The target is an ArsR/SmtB family transcription factor from Facklamia lactis.

Target sequence: MNYEKLSDTLKSIADPNRLQIIELLSCGGLKACEILEFFNFSQPTLSYHMKVLCSEDLVHKSKEGRWIFYTLNEDKIAEIDSHLHQIFTKDKDHCLCDPIIKQRKKEKSND

Starting nanobody binder, numbered sequentially along the chain: DVQLQASGGGSVQAGGSLRLSCVASQNVLSKYIVGWYRQVPGSQRERVALILGRMTRYAGSVEGRFTISRDNAKNSIYLQMNNLKPEDSAVYYCRAWSYDDYWGQGTQVTVSS

Predicted structure:
């Protein structure tokens, strides 16, 4: 796990509007005008948020005719989810007290 | 073509409740932004509530009183309207849109004081 890279990615989503944009895109790709329906901010503000998300490869921007279309990078999202799950999961087998835990288990078995 | 059929309107006393329904002719609502709009004669249509996936948005005047929901298995969207006020009286329209834009025929809600 690259903690520096993960940290940069997490900083890009540490914003209430960007979290909501990601959740909105979880239904599938949306045009800029469709995303704007769910917010009170301007198109330049949306473009800023999307630039931040695109820079961390969380969102892909494409052109479909005259429309700008945004989709989630589902592989990147799954990677982040997996990394956060690992960080938040209690590590019973490799804790700082591992030598103490092995000693306690050995004493219980001999007793 | 998608056709939307709105129902559930009626007359109710202030403080009462109504549940609007909108049924789509095809099982496509999961691919669309869906919502409810309302219009008083002589005014523009006002956005009341939207839903896409888990995300919802409400007009400030109805937040906390109205709840939009969707049942994809029944091709339906709903608007639960609680604590109704006379200013909620309007024709309510359902809408489904993405590349295409579909509107229901409307259902009248009348709230008497």
């Amino acid at each position: 796990m690259n903690y520096e890279k993960l940290s940069d990615t997490l900083k890009s989503i540490a914003d209430p509007n960007r979290l909501q944009i990601i959740e909105l895109l979880s239904c599938g790709g949306l045009k800029a005008c469709e995303i704007l329906e769910f917010f009170n901010f301007s198109q330049p503000t949306l473009s800023y948020h999307m630039k931040v998300l695109c820079s961390e490869d969380l969102v892909h921007k494409s052109k479909e005719g005259r429309w700008i279309f945004y989709t989630l990078n589902e592989d990147k999202i799954a990677e982040i989810d997996s990394h956060l799950h690992q960080i938040f999961t209690k590590d019973k087998d490799h804790c700082l007290c591992d030598p103490i835990i092995k000693q306690r288990k050995k004493e219980k078995s001999n007793d | 073509d998608v056709q939307l059929q709105a129902s559930g309107g009626g007359s109710v006393q202030a403080g009462g409740s109504l549940r609007l329904s909108c049924v789509a002719s095809q099982n496509v609502l999961s691919k669309y932004i869906v919502g409810w709009y309302r219009q008083v004669p002589g005014s523009q249509r006002e956005r009341v509530a939207l839903i896409l996936g888990r995300m919802t948005r409400y007009a400030g005047s109805v937040e906390g009183r109205f709840t939009i929901s969707r049942d994809n298995a029944k091709n339906s969207i709903y608007l639960q309207m609680n604590n109704l006020k006379p200013e909620d009286s309007a024709v309510y329209y359902c809408r489904a849109w993405s590349y295409d834009d579909y509107w229901g025929q409307g259902t009248q809600v009348t709230v008497s004081s």

All structures and outcomes here are model predictions, so experiments might show something different.

Trial 1. Is the L50N variant predicted to retain less affinity for the target than the starting design?

Result: Yes, it retains less. The binder's Leu50, in CDR2, rests against the target's Glu37 and Phe38. The asparagine variant cannot be placed reliably, so lost hydrophobic packing is only a plausible explanation.

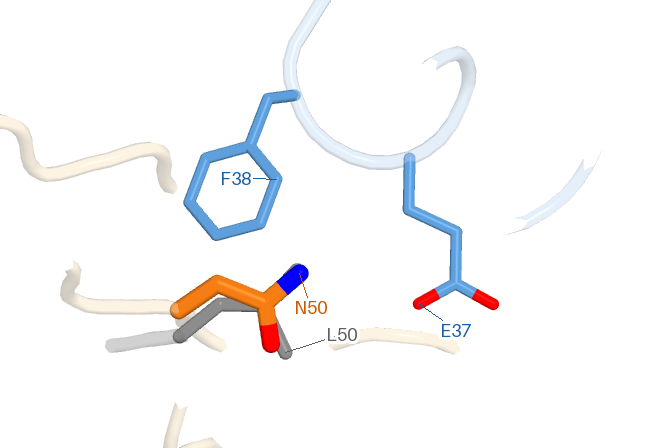
L50N beside target Glu37 and Phe38, with the old side chain gray, the new one orange and target residues blue. Each close-up shows one of several predicted models, with close polar atoms joined by dashes; the text follows the consensus of the predictions, so the two can differ.

Trial 2. Which way does predicted affinity move with R54Y?

Result: Downward. Arg54 in CDR2 lies against target Glu23 and forms a salt bridge with it. Tyrosine cannot supply that positive charge, which may explain the decline, although the variant's binding geometry is uncertain.

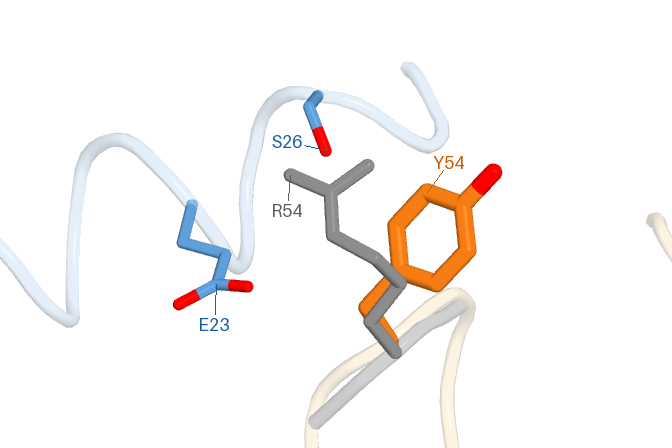
R54Y, overlaid on the earlier design's pose, near target Glu23 and Ser26.

Trial 3. If W97N is introduced, what happens to modelled binding?

Result: It stays about level, and the replacement is not kept. Trp97 in CDR3 packs against target Glu37, whereas asparagine only grazes Glu34 and Glu37. Contacts elsewhere are both lost and gained, and a new one between binder Tyr99 and target Phe69 may help compensate.

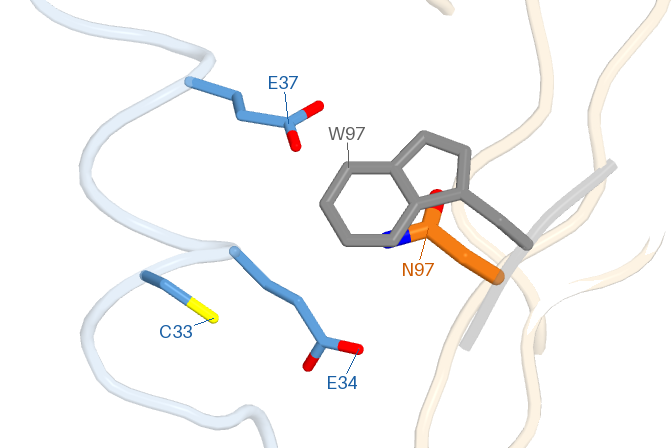
W97N near target Cys33, Glu34 and Glu37.

Trial 4. How is the L52K variant predicted to fare against the current lead, still the starting design?

Result: About equally, so Leu52 stays. This CDR2 residue touches target Leu24, Cys27, Leu30 and Phe38. Lysine keeps all but Cys27, suggesting that its hydrocarbon stem can stand in for leucine.

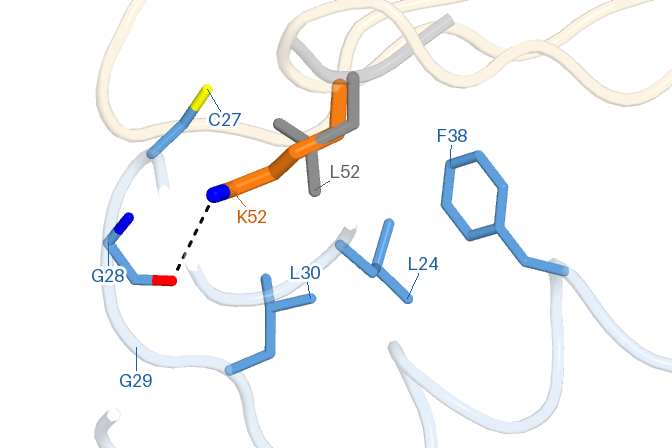
L52K among target Leu24, Cys27, Leu30 and Phe38.

Trial 5. Does S98R raise, lower or preserve predicted binding?

Result: It raises it, and the variant becomes the current lead. Ser98 in CDR3 only brushes target Lys31 and Glu34. Arginine hydrogen-bonds to the target backbone at Cys27, Gly28 and Gly29 and lies against Gly28 and Leu30. Its reach and multiple hydrogen-bond donors probably suit the backbone exposed where a helix gives way to a loop.

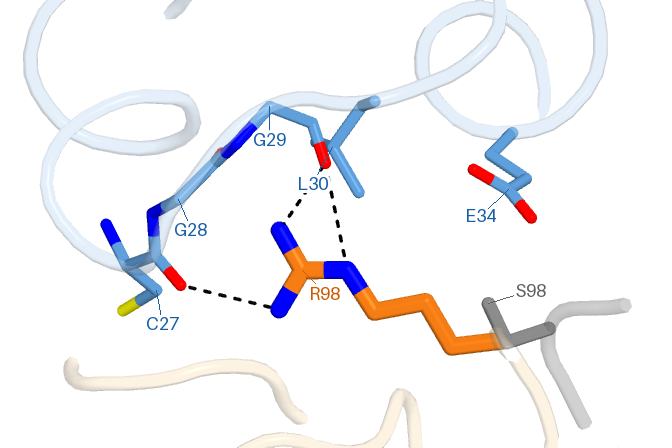
S98R near target Cys27, Gly28, Gly29 and Leu30.

Trial 6. Does the L52F variant retain less predicted affinity than the current lead?

Result: No, it holds more and is carried forward. Phenylalanine keeps leucine's target partners and adds Gly28, while binder Ile33 gains contact with target Leu30. The larger ring likely fills this hydrophobic patch better. The gain comes even though binder Arg98 gives up its hydrogen bonds to Cys27 and Gly28.

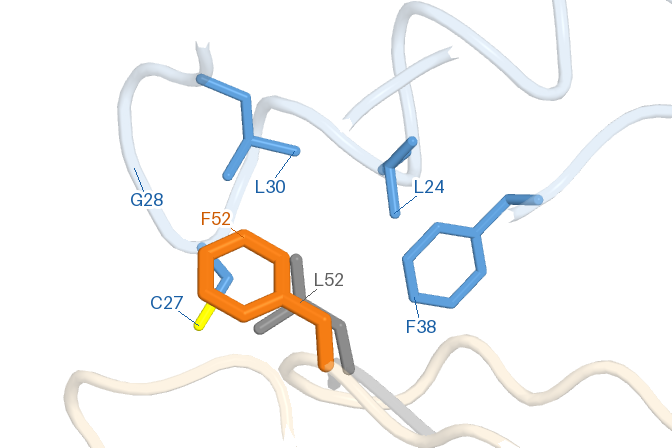
L52F among target Leu24, Cys27, Gly28, Leu30 and Phe38.

Trial 7. In which direction does computed affinity move with M55V?

Result: It stays roughly put, and Met55 remains. This CDR2 methionine lies along target Gln20, Glu23 and Leu24. The shorter, branched valine exchanges Gln20 for Phe38, apparently an even trade.

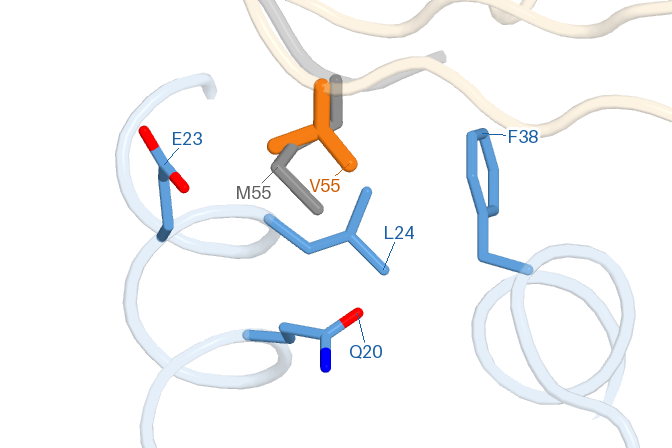
M55V beside target Gln20, Glu23, Leu24 and Phe38.

Trial 8. What happens to predicted binding when R98S is introduced?

Result: It decreases sharply. Returning to serine removes the hydrogen bond to the target's Gly29 backbone and the packing against Leu30. Serine's own backbone bonds to target Lys31, but that seems a poor substitute for arginine's reach into the loop.

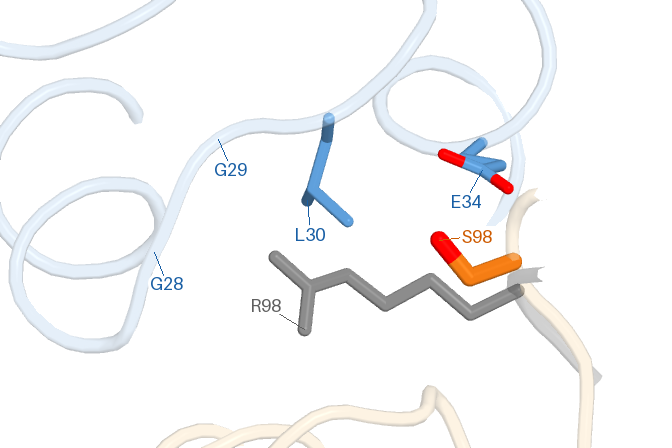
R98S near target Gly28, Gly29, Leu30 and Glu34.

Trial 9. How does the L50Y variant fare in the predictions, compared with the current lead?

Result: Far worse. Like leucine, tyrosine sits against target Glu37 and Phe38, and it adds a hydrogen bond to the Glu37 backbone. However, binder Trp97 loses its packing with Glu37, and binder Arg57 shifts a hydrogen bond from target Asn40 to Gln20. The bulky ring may be crowding its neighbours.

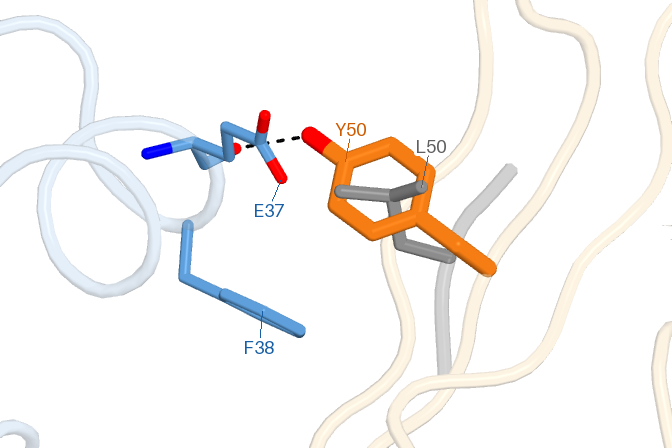
L50Y beside target Glu37 and Phe38.

Trial 10. Do F52R, M55V and R57N together raise, lower or preserve modelled binding?

Result: They lower it greatly. In CDR2, Arg52 keeps most of the ring's contacts and bonds to the target backbone at Leu24, Cys27 and Gly28. Val55 loses target Gln20, while Asn57 gives up target Phe39 and Asn40 but bonds to the Phe38 backbone. Losing the aromatic ring may be costly, but no single replacement can be blamed.

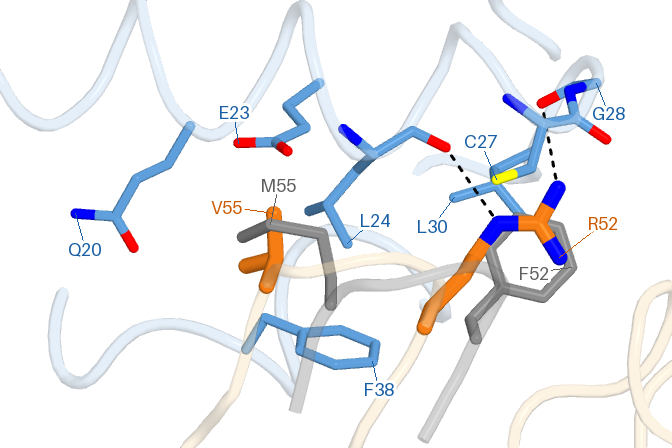
F52R and M55V near target Glu23, Leu24, Cys27, Leu30 and Phe38.

Trial 11. Is the variant with I33M, R54F and R98K expected to retain less affinity than the current lead?

Result: Yes, much less. Met33 in CDR1 keeps isoleucine's contacts with target Leu30, Glu34 and Phe38. Phe54 loses the salt bridge to target Glu23 and merely skims Cys27. Lys98 still bonds to target Gly29 but no longer packs against Leu30. The missing salt bridge is a plausible contributor, echoing R54Y, though the effects cannot be separated.

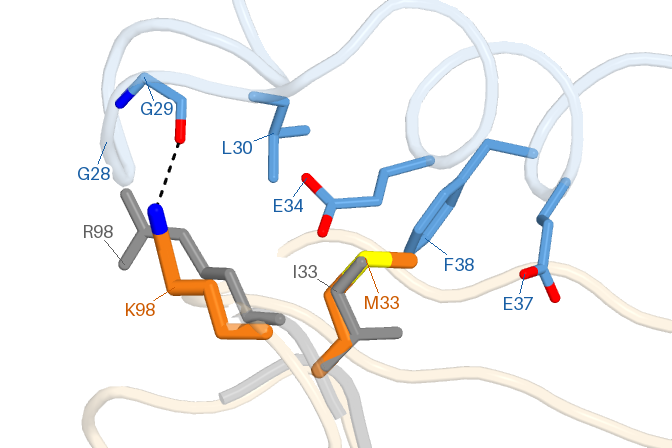
R98K and I33M near target Gly29, Leu30, Glu34 and Phe38.

Trial 12. Which way does predicted affinity move with F52Y?

Result: Downward. Tyrosine keeps the packing against target Leu24, Cys27, Leu30 and Phe38, and replaces packing on Gly28 with a hydrogen bond to its backbone. These contacts do not readily explain the loss, though the added hydroxyl may fit awkwardly at the tip of a rigid ring.

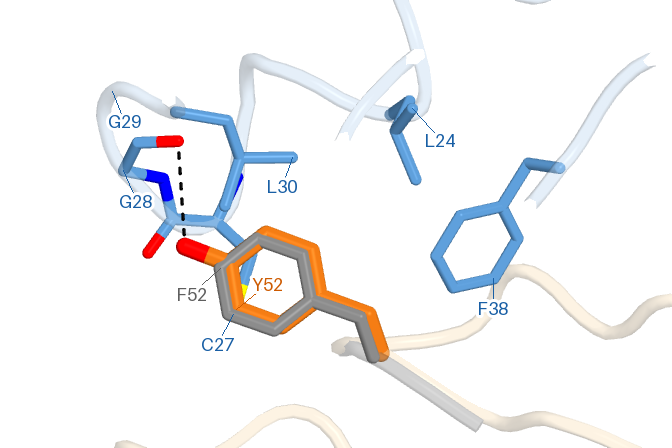
F52Y among target Leu24, Cys27, Gly28, Leu30 and Phe38.

Trial 13. If M55Q is introduced, what happens to computed binding?

Result: It decreases. Glutamine keeps methionine's partners, adds target Phe38 and hydrogen-bonds to Gln20 and Glu23, while binder Ile33 loses target Leu30. The new bonds may not repay the cost of stripping water from an amide beside hydrophobic residues.

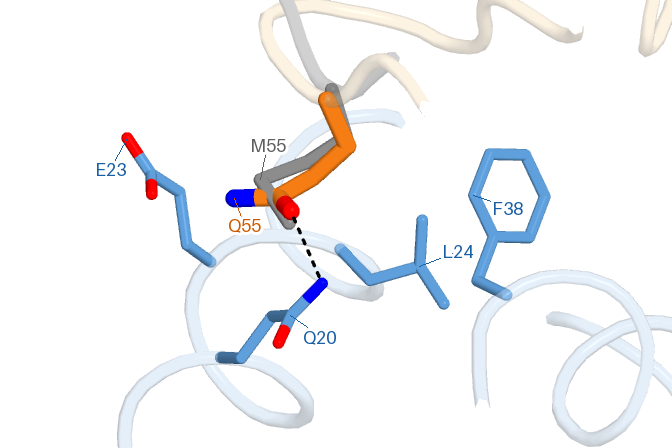
M55Q beside target Gln20, Glu23, Leu24 and Phe38.

Trial 14. How is the variant with I51N, M55V and R57A predicted to fare against the current lead?

Result: Better, and all three CDR2 replacements are kept. Position 51 scarcely meets target Phe38 before or after. Val55 trades target Gln20 for Phe38, and Ala57 keeps Phe38 while releasing Phe39 and Asn40. In the binder's framework, Tyr37 gains a hydrogen bond to target Glu37, and Arg47 swaps its Glu37 salt bridge for a hydrogen bond to Asn40. Smaller side chains may permit this rearrangement, but the credit belongs to the set, as M55V alone is about neutral.

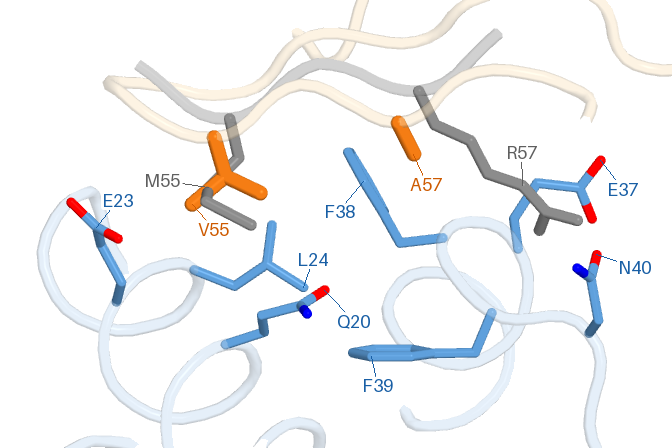
M55V and R57A near target Glu23, Leu24, Phe38, Phe39 and Asn40.

Trial 15. Does R98F raise, lower or preserve predicted binding?

Result: It lowers it steeply. The phenyl ring cannot make arginine's hydrogen bond to target Gly29, and it has only glancing contact with Gly29, Leu30, Glu34 and Phe69. Bulk alone seems insufficient here.

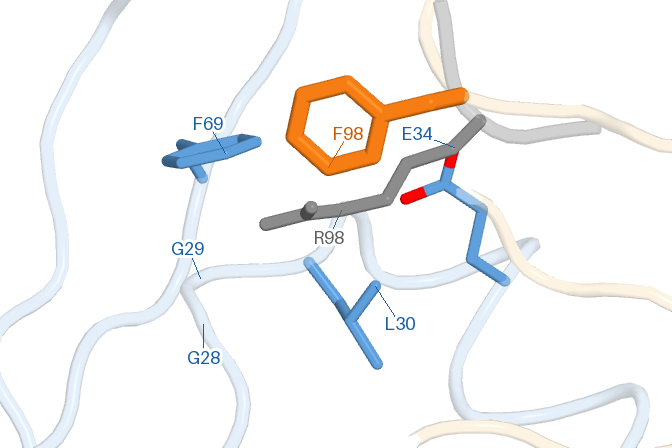
R98F near target Gly29, Leu30, Glu34 and Phe69.

Trial 16. Does the W97F variant retain less modelled affinity than the current lead?

Result: No, it holds more and takes over as the current lead. Phenylalanine keeps tryptophan's contact with target Glu37 and adds Glu34, while binder Arg47 gains a hydrogen bond to the target's Phe38 backbone. A compact ring may settle more neatly against the glutamates' hydrocarbon stems.

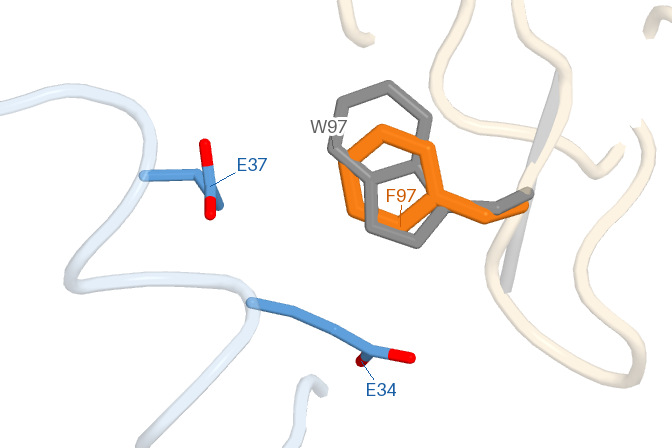
W97F beside target Glu34 and Glu37.

Trial 17. In which direction does predicted affinity move with I33S?

Result: Far downward. Binder Ile33 spans target Leu30, Glu34 and Phe38, whereas serine reaches only Phe38. The small, polar side chain probably leaves a gap in the hydrophobic packing.

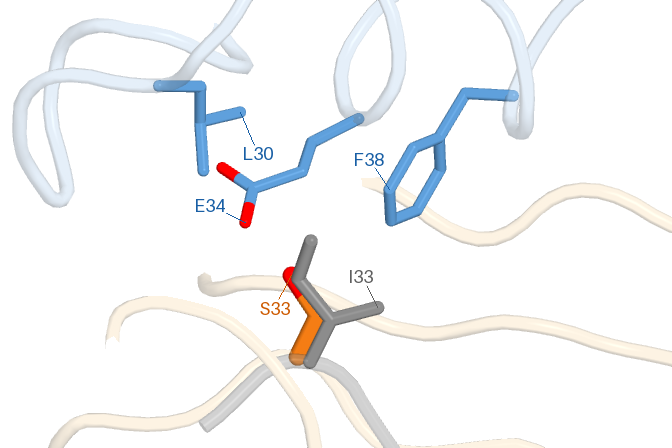
I33S beside target Leu30, Glu34 and Phe38.

The best design comes from trial 16 and carries I51N, L52F, M55V, R57A, W97F and S98R. It is predicted to bind far better than the start, with a confidently modelled interface.

Final sequence: DVQLQASGGGSVQAGGSLRLSCVASQNVLSKYIVGWYRQVPGSQRERVALNFGRVTAYAGSVEGRFTISRDNAKNSIYLQMNNLKPEDSAVYYCRAFRYDDYWGQGTQVTVSS

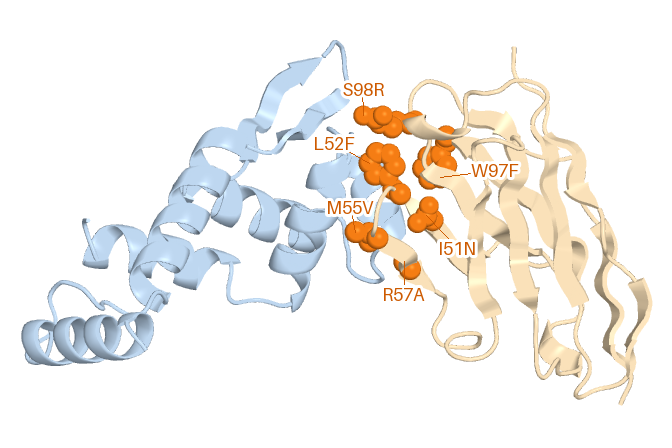
The final complex, with the target pale blue, the binder pale orange and side chains that differ from the start as orange spheres.

The predictions favor a binder that covers the target's Leu24, Leu30 and Phe38 with well-fitting nonpolar side chains: Ile33, Leu50, Phe52, and valine or methionine at 55. Around this patch, they favor Phe97 against target Glu34 and Glu37, Arg54 paired with target Glu23, and Arg98 reaching the target's Gly29 backbone. Framework Tyr37 and Arg47 add hydrogen bonds around target Glu37 to Asn40, while Asn51 and Ala57 are supported only together with Val55.

The predictions argue against serine at binder position 33, asparagine or tyrosine at 50, an aromatic ring at 54, and serine or phenylalanine at 98. They also discourage judging a replacement by its new hydrogen bonds, since Tyr50, Tyr52 and Gln55 each add such bonding at the hydrophobic patch and each lower predicted binding.